# A nanobody against a Ser-Thr-rich GPI-anchored family protein from Agaricales

The surface this nanobody covers consists mostly of β-strands, with exposed backbone, polar side chains and several acidic residues. It belongs to a Ser-Thr-rich glycosyl-phosphatidyl-inositol-anchored membrane family-domain-containing protein from Agaricales.

Target sequence: MKFFATLLASSFTVATVAAQFGSALVINTPARLVEGQSALLTWSGGVAPYELSVQAGNAPGKTLEDLGKQDGTSFTWQVDIAAGTSVEFEVVDSAGSVAQSAAVTIQ

Starting nanobody: DVQLQESGGGSVQAGGSLTLSCTASGLGENYNSSGWYRQAPGKERELIATIRRNGYTRYKDSVQGRFIITRDNTGDNTKSTVTLQMNRLKPEDTAVYYCNTVLSDIVDQTWGQGTRVTVSS

Modelled complex:
Amino acid sequence: MKFFATLLASSFTVATVAAQFGSALVINTPARLVEGQSALLTWSGGVAPYELSVQAGNAPGKTLEDLGKQDGTSFTWQVDIAAGTSVEFEVVDSAGSVAQSAAVTIQ
Amino acid sequence: DVQLQESGGGSVQAGGSLTLSCTASGLGENYNSSGWYRQAPGKERELIATIRRNGYTRYKDSVQGRFIITRDNTGDNTKSTVTLQMNRLKPEDTAVYYCNTVLSDIVDQTWGQGTRVTVSS
């Protein structure tokens, strides 16, 4: 685990390489999204709690829907964005790490 | 088990209003969101409005500005009432309306019998 441990070394108590936790924050890309159905969004790693959002596909920083705070690592999304829209999912953990899925066009 | 009951349907003339209600019980701490769907004859069921536990709402373009979804979960977290206020109704709004409730980490959708809305010109 190289990416998170490094942050700890430079500030005061940050000792070398204290990757105290697990893996890097990763959010999975749903295989298929259909308007009007539900989809299970899943992610792993990072430090709970998380903030989850739906972003415009390939448009960094454009939030289409704020899905709010998440204590766990999954969320059932009732797909309420119109078919034909390209979306991607963003999760931010409590340590400030950010992960994004690939873009998926809603069917 | 989530138990759903839709009500409030009926016949109205174009331009009229109706209020649909969905009473849900058995929700527990796992409530995630509710949605209103409609199914016109010969068409697939379509999602037209959603409301999440955190109060966020979204609408299909065909009903945006005319329909308002609200949720009353005061007091008992095992029950809630989700309401769809339908204004400026058009003949193309004629359908059977269903509510649906989604629980956390579960993709299953529970359907009621629906409530019929007929809008005449």
């Amino acid at each position: 685990m190289k990416f998170f441990a490094t942050l700890l070394a430079s500030s005061f108590t940050v000792a070398t390489v204290a990757a105290q936790f697990g893996s890097a924050l990763v959010i999975n890309t749903p295989a298929r999204l259909v308007e009007g159905q539900s989809a299970l969004l899943t992610w792993s790693g990072g430090v709970a709690p998380y903030e989850l959002s739906v972003q415009a596909g390939n448009a960094p920083g454009k939030t289409l829907e704020d899905l709010g705070k998440q204590d766990g690592t999954s969320f059932t999304w009732q797909v309420d964005i119109a078919a034909g829209t390209s979306v991607e999912f963003e999760v931010v953990d409590s340590a400030g790490s950010v992960a994004q899925s690939a873009a998926v066009t809603i069917q | 088990d989530v138990q759903l009951q839709e009500s409030g349907g009926g016949s109205v003339q174009a331009g009229g209003s109706l209020t649909l209600s969905c009473t849900a019980s058995g929700l527990g701490e796992n409530y995630n969101s509710s949605g209103w769907y409609r199914q016109a004859p010969g068409k697939e069921r379509e999602l037209i409005a959603t409301i999440r536990r955190n109060g966020y709402t979204r609408y299909k373009d065909s009903v945006q500005g005319r329909f308002i979804i609200t949720r009353d979960n005061t007091g008992d977290n095992t029950k809630s009432t989700v309401t769809l206020q339908m204004n400026r109704l058009k003949p193309e709004d004629t359908a059977v309306y269903y509510c649906n409730t989604v629980l956390s980490d579960i993709v299953d959708q529970t359907w009621g019998q629906g409530t019929r809305v007929t809008v005449s010109s």

All structures and binding effects described here are computed, not measured. Numbering is sequential along each chain and follows no antibody scheme.

At the outset, binder S33, Y37 and N100 hydrogen-bond to target Q78. In CDR2, T50, R52 and R58 face target E65 and D80, while CDR3 lies along target S74, T76 and L40. Each mutant is made from, and compared with, the working design, the best one so far.

## N54Y

The N54Y mutant should bind less tightly than the starting design and is set aside. In CDR2, N54 only grazes target D66 and L67, and the tyrosine merely brushes target K69. Such marginal contacts do not explain the loss.

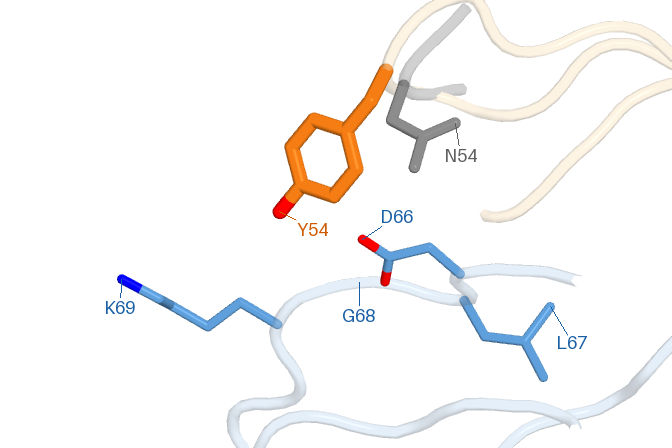
N54Y near target D66, L67, G68 and K69, with the old side chain gray, the new one orange and target residues blue. Each close-up shows one of several predicted models, with close polar atoms joined by dashes; the description keeps to bonds found in a majority of the models.

## T50Y

For T50Y, the computed verdict is strongly detrimental. T50 of CDR2 rests against target D80 and hydrogen-bonds to it, whereas the mutant cannot be placed reliably on the target. An aromatic ring is probably too large for this space, and threonine stays.

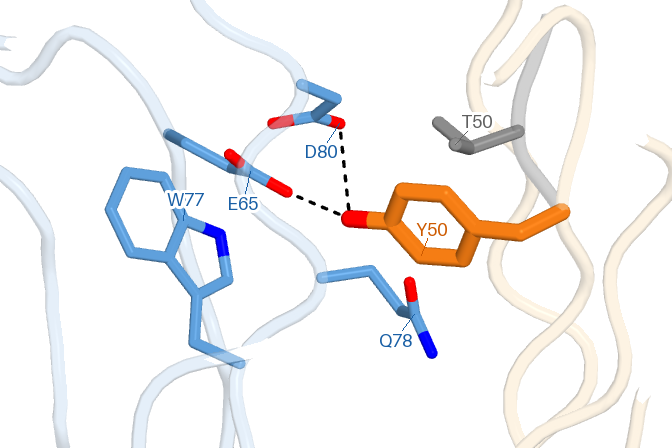
T50Y with target E65, W77, Q78 and D80.

## R52T

The binder is changed by R52T, and the predicted consequence is impaired binding. R52 forms salt bridges with target E65 and D80 and leans on L67. The mutant's placement is uncertain, but a short, neutral threonine presumably cannot replace those charge pairs. Arginine is retained.

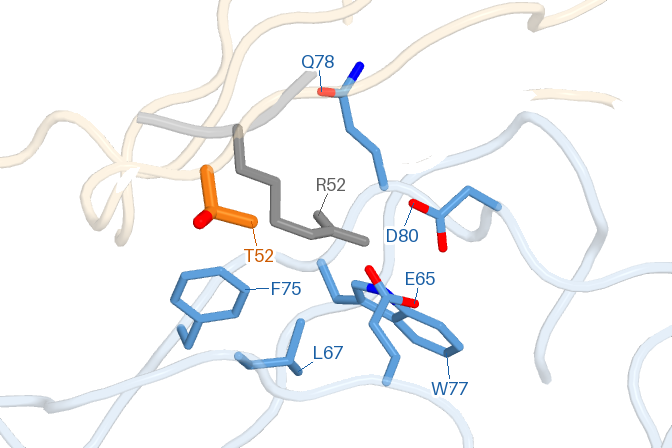
R52T with target residues including E65, L67 and D80.

## S104R and I106T

Modelling estimates that S104R and I106T together boost binding. Locally, CDR3 changes little: residue 104 still skims target T76, and residue 106 keeps its backbone hydrogen bond to it. Elsewhere, binder R52 and Q109 gain hydrogen bonds to the target backbone at D66 and G36, respectively, and binder V107 meets target A39. R52 loses its salt bridge to target D80. Neither substitution can be credited alone, and both enter the working design.

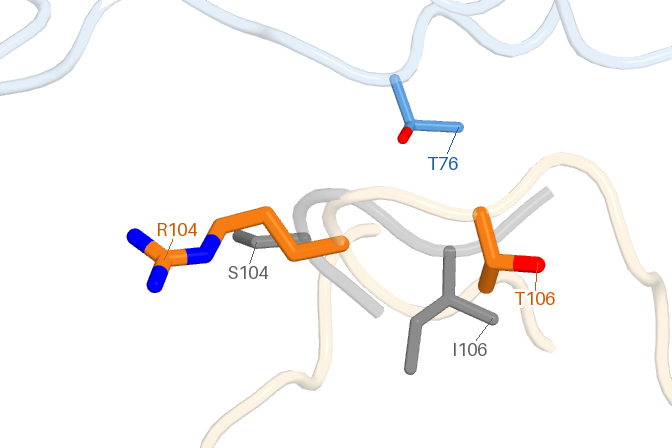
S104R and I106T beside target T76.

## G35N

The G35N mutant is predicted to be a severely impaired binder. G35 of CDR1 scarcely reaches target Q78, while asparagine presses against it. Binder Q109 gains hydrogen bonds to target S38 and Q78, and R52 regains its bridge to target D80. However, binder S33 loses its hydrogen bond to Q78, and T50 loses both its packing there and its hydrogen bond to D80. The added side chain seems to disturb its neighbours, so glycine remains.

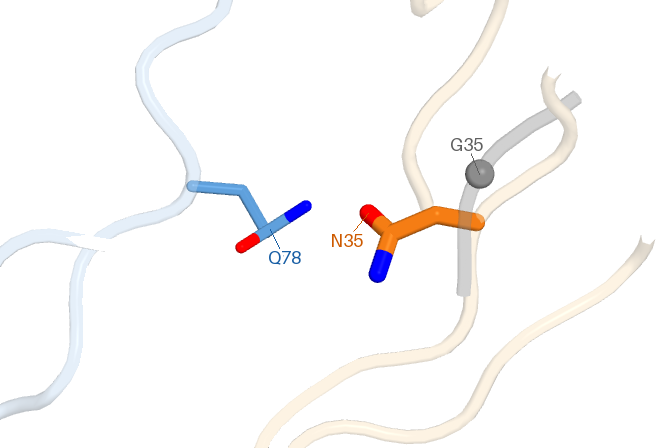
G35N beside target Q78.

## N32T and T50R

The mutant combining N32T and T50R should bind far less tightly than the working design and is discarded. Beforehand, N32 of CDR1 hydrogen-bonds to the backbone of target T76, and T50 fits against target Q78 and D80. Afterwards, no dependable binding geometry emerges. Arginine's bulk may outweigh its attraction to D80, although N32T could share the blame.

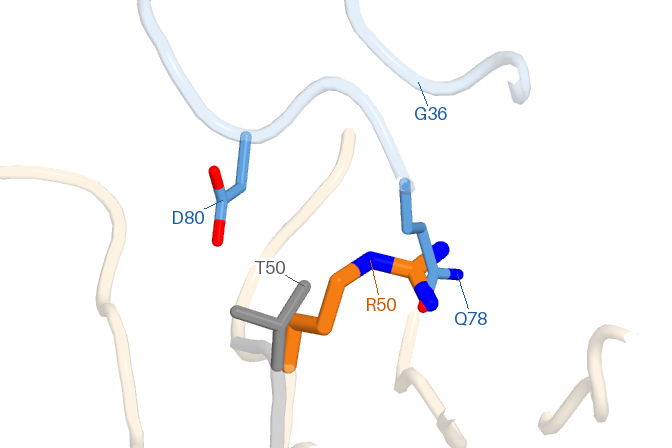
T50R near target G36, Q78 and D80, with the mutant laid onto the earlier design's pose.

## R58S

For R58S, the computed verdict is inconsequential. R58 of CDR2 hydrogen-bonds to the target backbone at L64 and D80 and lies against D80. Serine makes its own hydrogen bond to D80, and binder R52 recovers its salt bridge there, while T50 loses its contacts with target Q78 and D80. Gains and losses apparently cancel, and R58 stays.

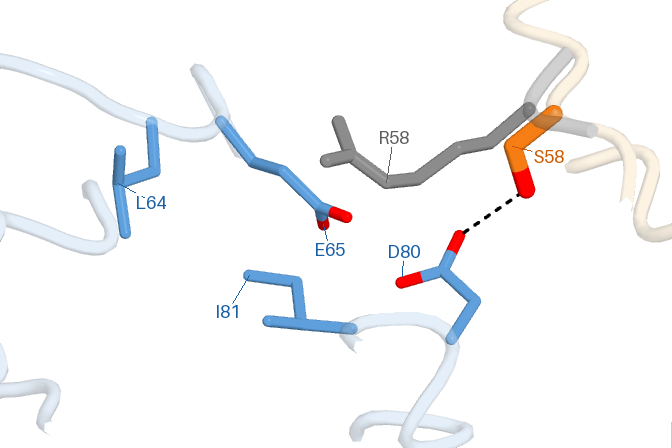
R58S with target L64, E65, D80 and I81.

## R58N

Changing the binder by R58N has no net effect on predicted binding. Asparagine preserves the packing and backbone hydrogen bond at target D80, and bonds to target E65 in place of L64. As with serine, a smaller polar residue appears sufficient without a positive charge. The working design is unchanged.

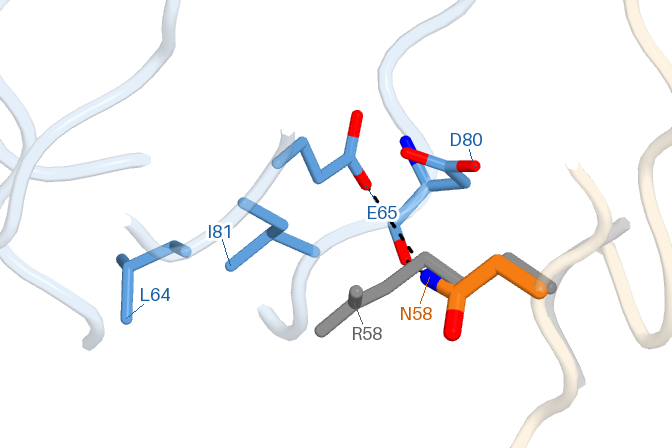
R58N with target L64, E65, D80 and I81.

## G35S

Modelling estimates that G35S greatly diminishes binding. Serine, like glycine, hardly contacts target Q78. Yet binder S33 loses its hydrogen bond to Q78, and T50 and V102 lose their packing on it, although Q109 gains a hydrogen bond there. The parallel with asparagine suggests that even a small side chain upsets this cluster. Glycine is kept.

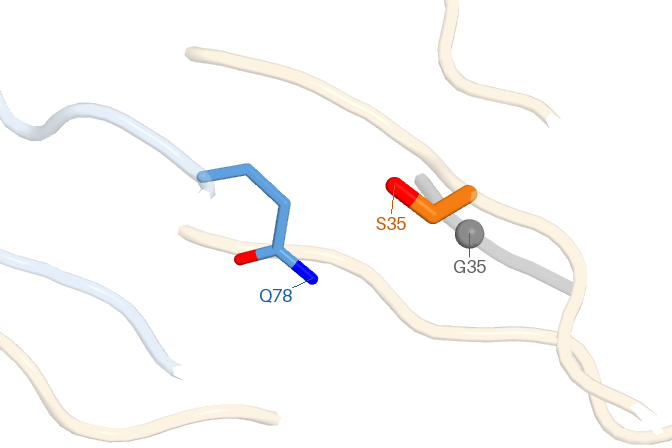
G35S beside target Q78.

## Q109M

The Q109M mutant is predicted to be an improved binder. Q109 of CDR3 hydrogen-bonds to the backbone of target G36. Methionine gives up that bond to lie across target Q37, S38 and Q78, and binder V107 gains a backbone hydrogen bond to S38. A flexible, nonpolar side chain may fit this surface while costing less to strip of water. Q109M joins the working design.

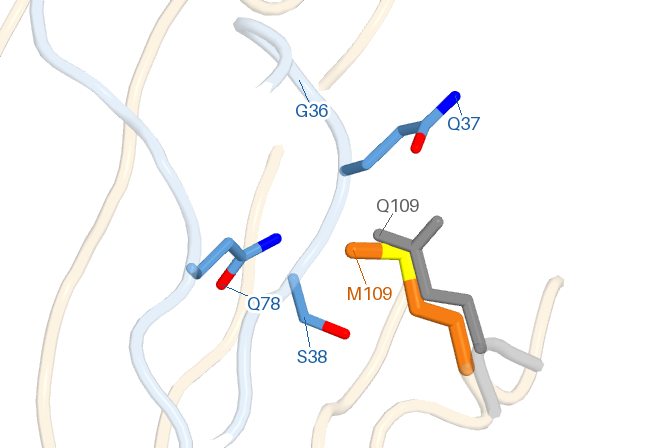
Q109M with target G36, Q37, S38 and Q78.

## V102L and L103T

With V102L and L103T in CDR3, the nanobody should bind less tightly. V102 contacts target T76 and Q78, but leucine retains only Q78, while residue 103 remains at the fringe of T76. Binder N100 loses its hydrogen bond to Q78, and V107 leaves target A39. New bonds from binder N54 and Y56 to the target backbone apparently fail to compensate. The individual effects cannot be separated, and neither substitution is kept.

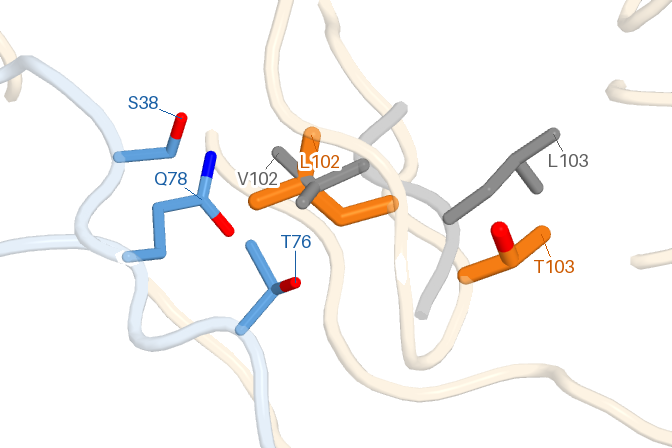
V102L and L103T with target S38, T76 and Q78.

## S34D

For S34D, the computed verdict is detrimental. Neither residue at this CDR1 position makes much contact with target Q78. The losses lie elsewhere: binder N100 no longer bonds to Q78, and V107 and M109 lose contacts with target S38. Aspartate may act indirectly by shifting CDR3, and serine stays.

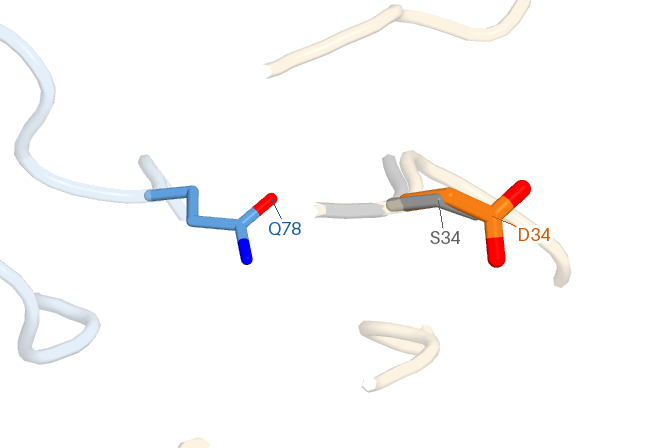
S34D beside target Q78.

## T50W

The binder is changed by T50W, and severe impairment of binding is expected. Threonine tucks against target Q78 and D80 and hydrogen-bonds to D80, whereas the tryptophan mutant has no trustworthy pose. As with the tyrosine and arginine mutants, crowding is the likely cause. T50 is retained.

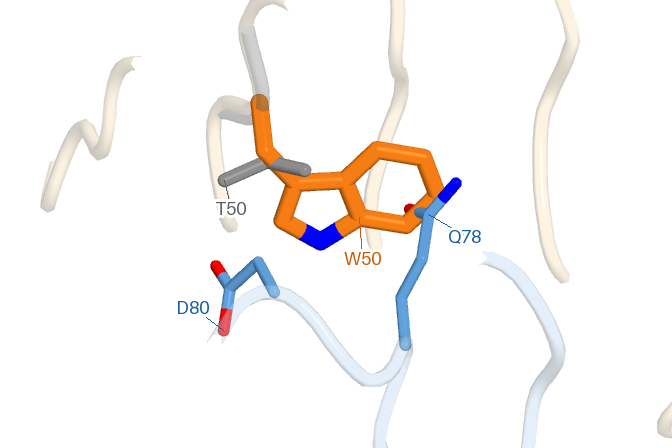
T50W near target Q78 and D80, with the mutant laid onto the earlier design's pose.

## S34T and M109Q

Modelling estimates that S34T with M109Q diminishes binding. Residue 34 stays marginal to target Q78, while the restored glutamine only skims the target patch that methionine covers. Binder T50 and N100 lose contacts with Q78, and V107 loses its backbone bond to target S38. The earlier Q109M result implicates the reversal, though S34T may contribute. Both are dropped.

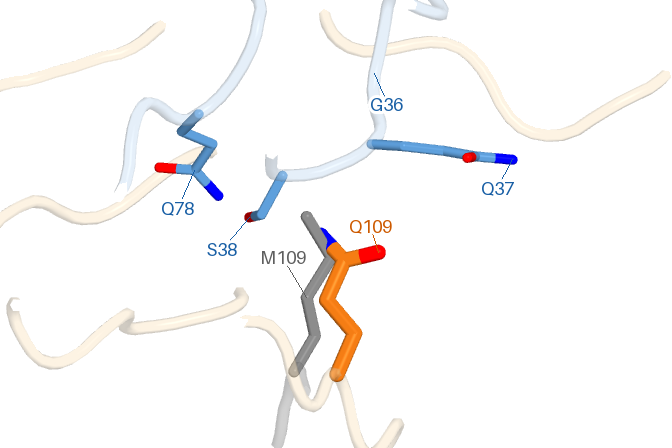
M109Q with target G36, Q37, S38 and Q78.

## R52K

The R52K mutant is predicted to be an equivalent binder. Lysine keeps the salt bridges that arginine now makes to target E65 and D80, but not its packing on E65 and L67. Binder N54 gains a bond to the backbone of target D66, and M109 loses contact with target Q78. Set beside R52T, this suggests that a long, positive side chain is what matters. R52 stays.

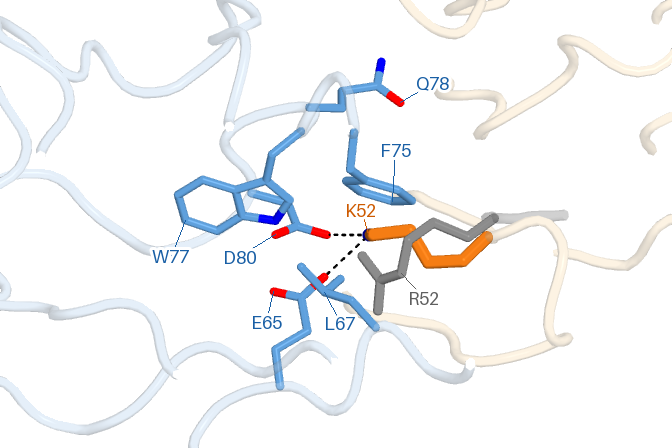
R52K with target residues including E65, L67 and D80.

## M109E

The M109E mutant should bind less tightly than the working design. Methionine's packing on target Q37, S38 and Q78 gives way to glancing contact, and binder V107 again loses its backbone bond to S38. Glutamate, like glutamine, probably prefers water to this surface, so methionine remains.

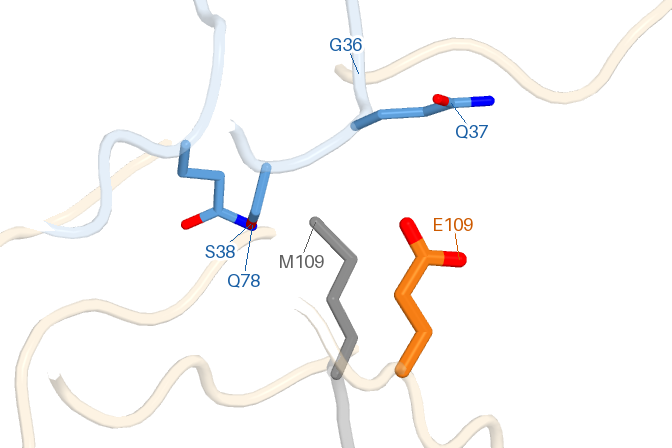
M109E with target G36, Q37, S38 and Q78.

## N54D

For N54D, the computed verdict is beneficial. N54 lightly brushes target L67 and G68, and aspartate has no persistent target contact, so the contacts do not explain the gain. Longer-range attraction to target K69 is conceivable but unproven. N54D is carried forward.

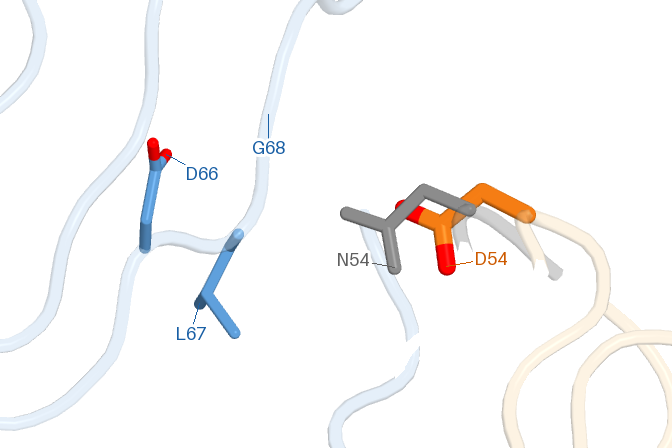
N54D near target D66, L67 and G68.

## The final design

The best design overall carries N54D, S104R, I106T and Q109M. It is predicted to bind far better than the starting nanobody, with a confidently modelled interface.

Final sequence: DVQLQESGGGSVQAGGSLTLSCTASGLGENYNSSGWYRQAPGKERELIATIRRDGYTRYKDSVQGRFIITRDNTGDNTKSTVTLQMNRLKPEDTAVYYCNTVLRDTVDMTWGQGTRVTVSS

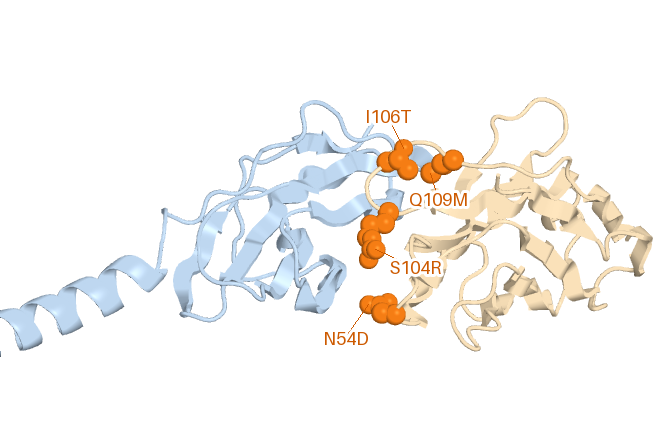
The whole final complex, with the target pale blue, the binder pale orange and side chains that differ from the start as orange spheres.

## What this target wants from a binder

The predictions favor a close fit around target Q78, with hydrogen bonds from binder S33, Y37 and N100 and packing from T50, V102 and M109. At binder position 109, nonpolar methionine is preferred to glutamine or glutamate. The CDR3 backbone bonds to target T76 and S38, while framework L47 covers target G36 and D80, and framework K60 pairs with target E35.

Opposite target E65 and D80, they favor arginine or lysine at binder position 52, whereas position 58 also accepts serine or asparagine. Aspartate is preferred at binder position 54, and R104 and T106 are supported only as a pair.

Above all, the predictions argue against bulk at binder position 50 and against replacing G35. They also disfavor tyrosine at 54, threonine at 52, aspartate at 34, and V102L combined with L103T. New contacts elsewhere appear to be poor compensation for losing the existing hydrogen bonds to target Q78.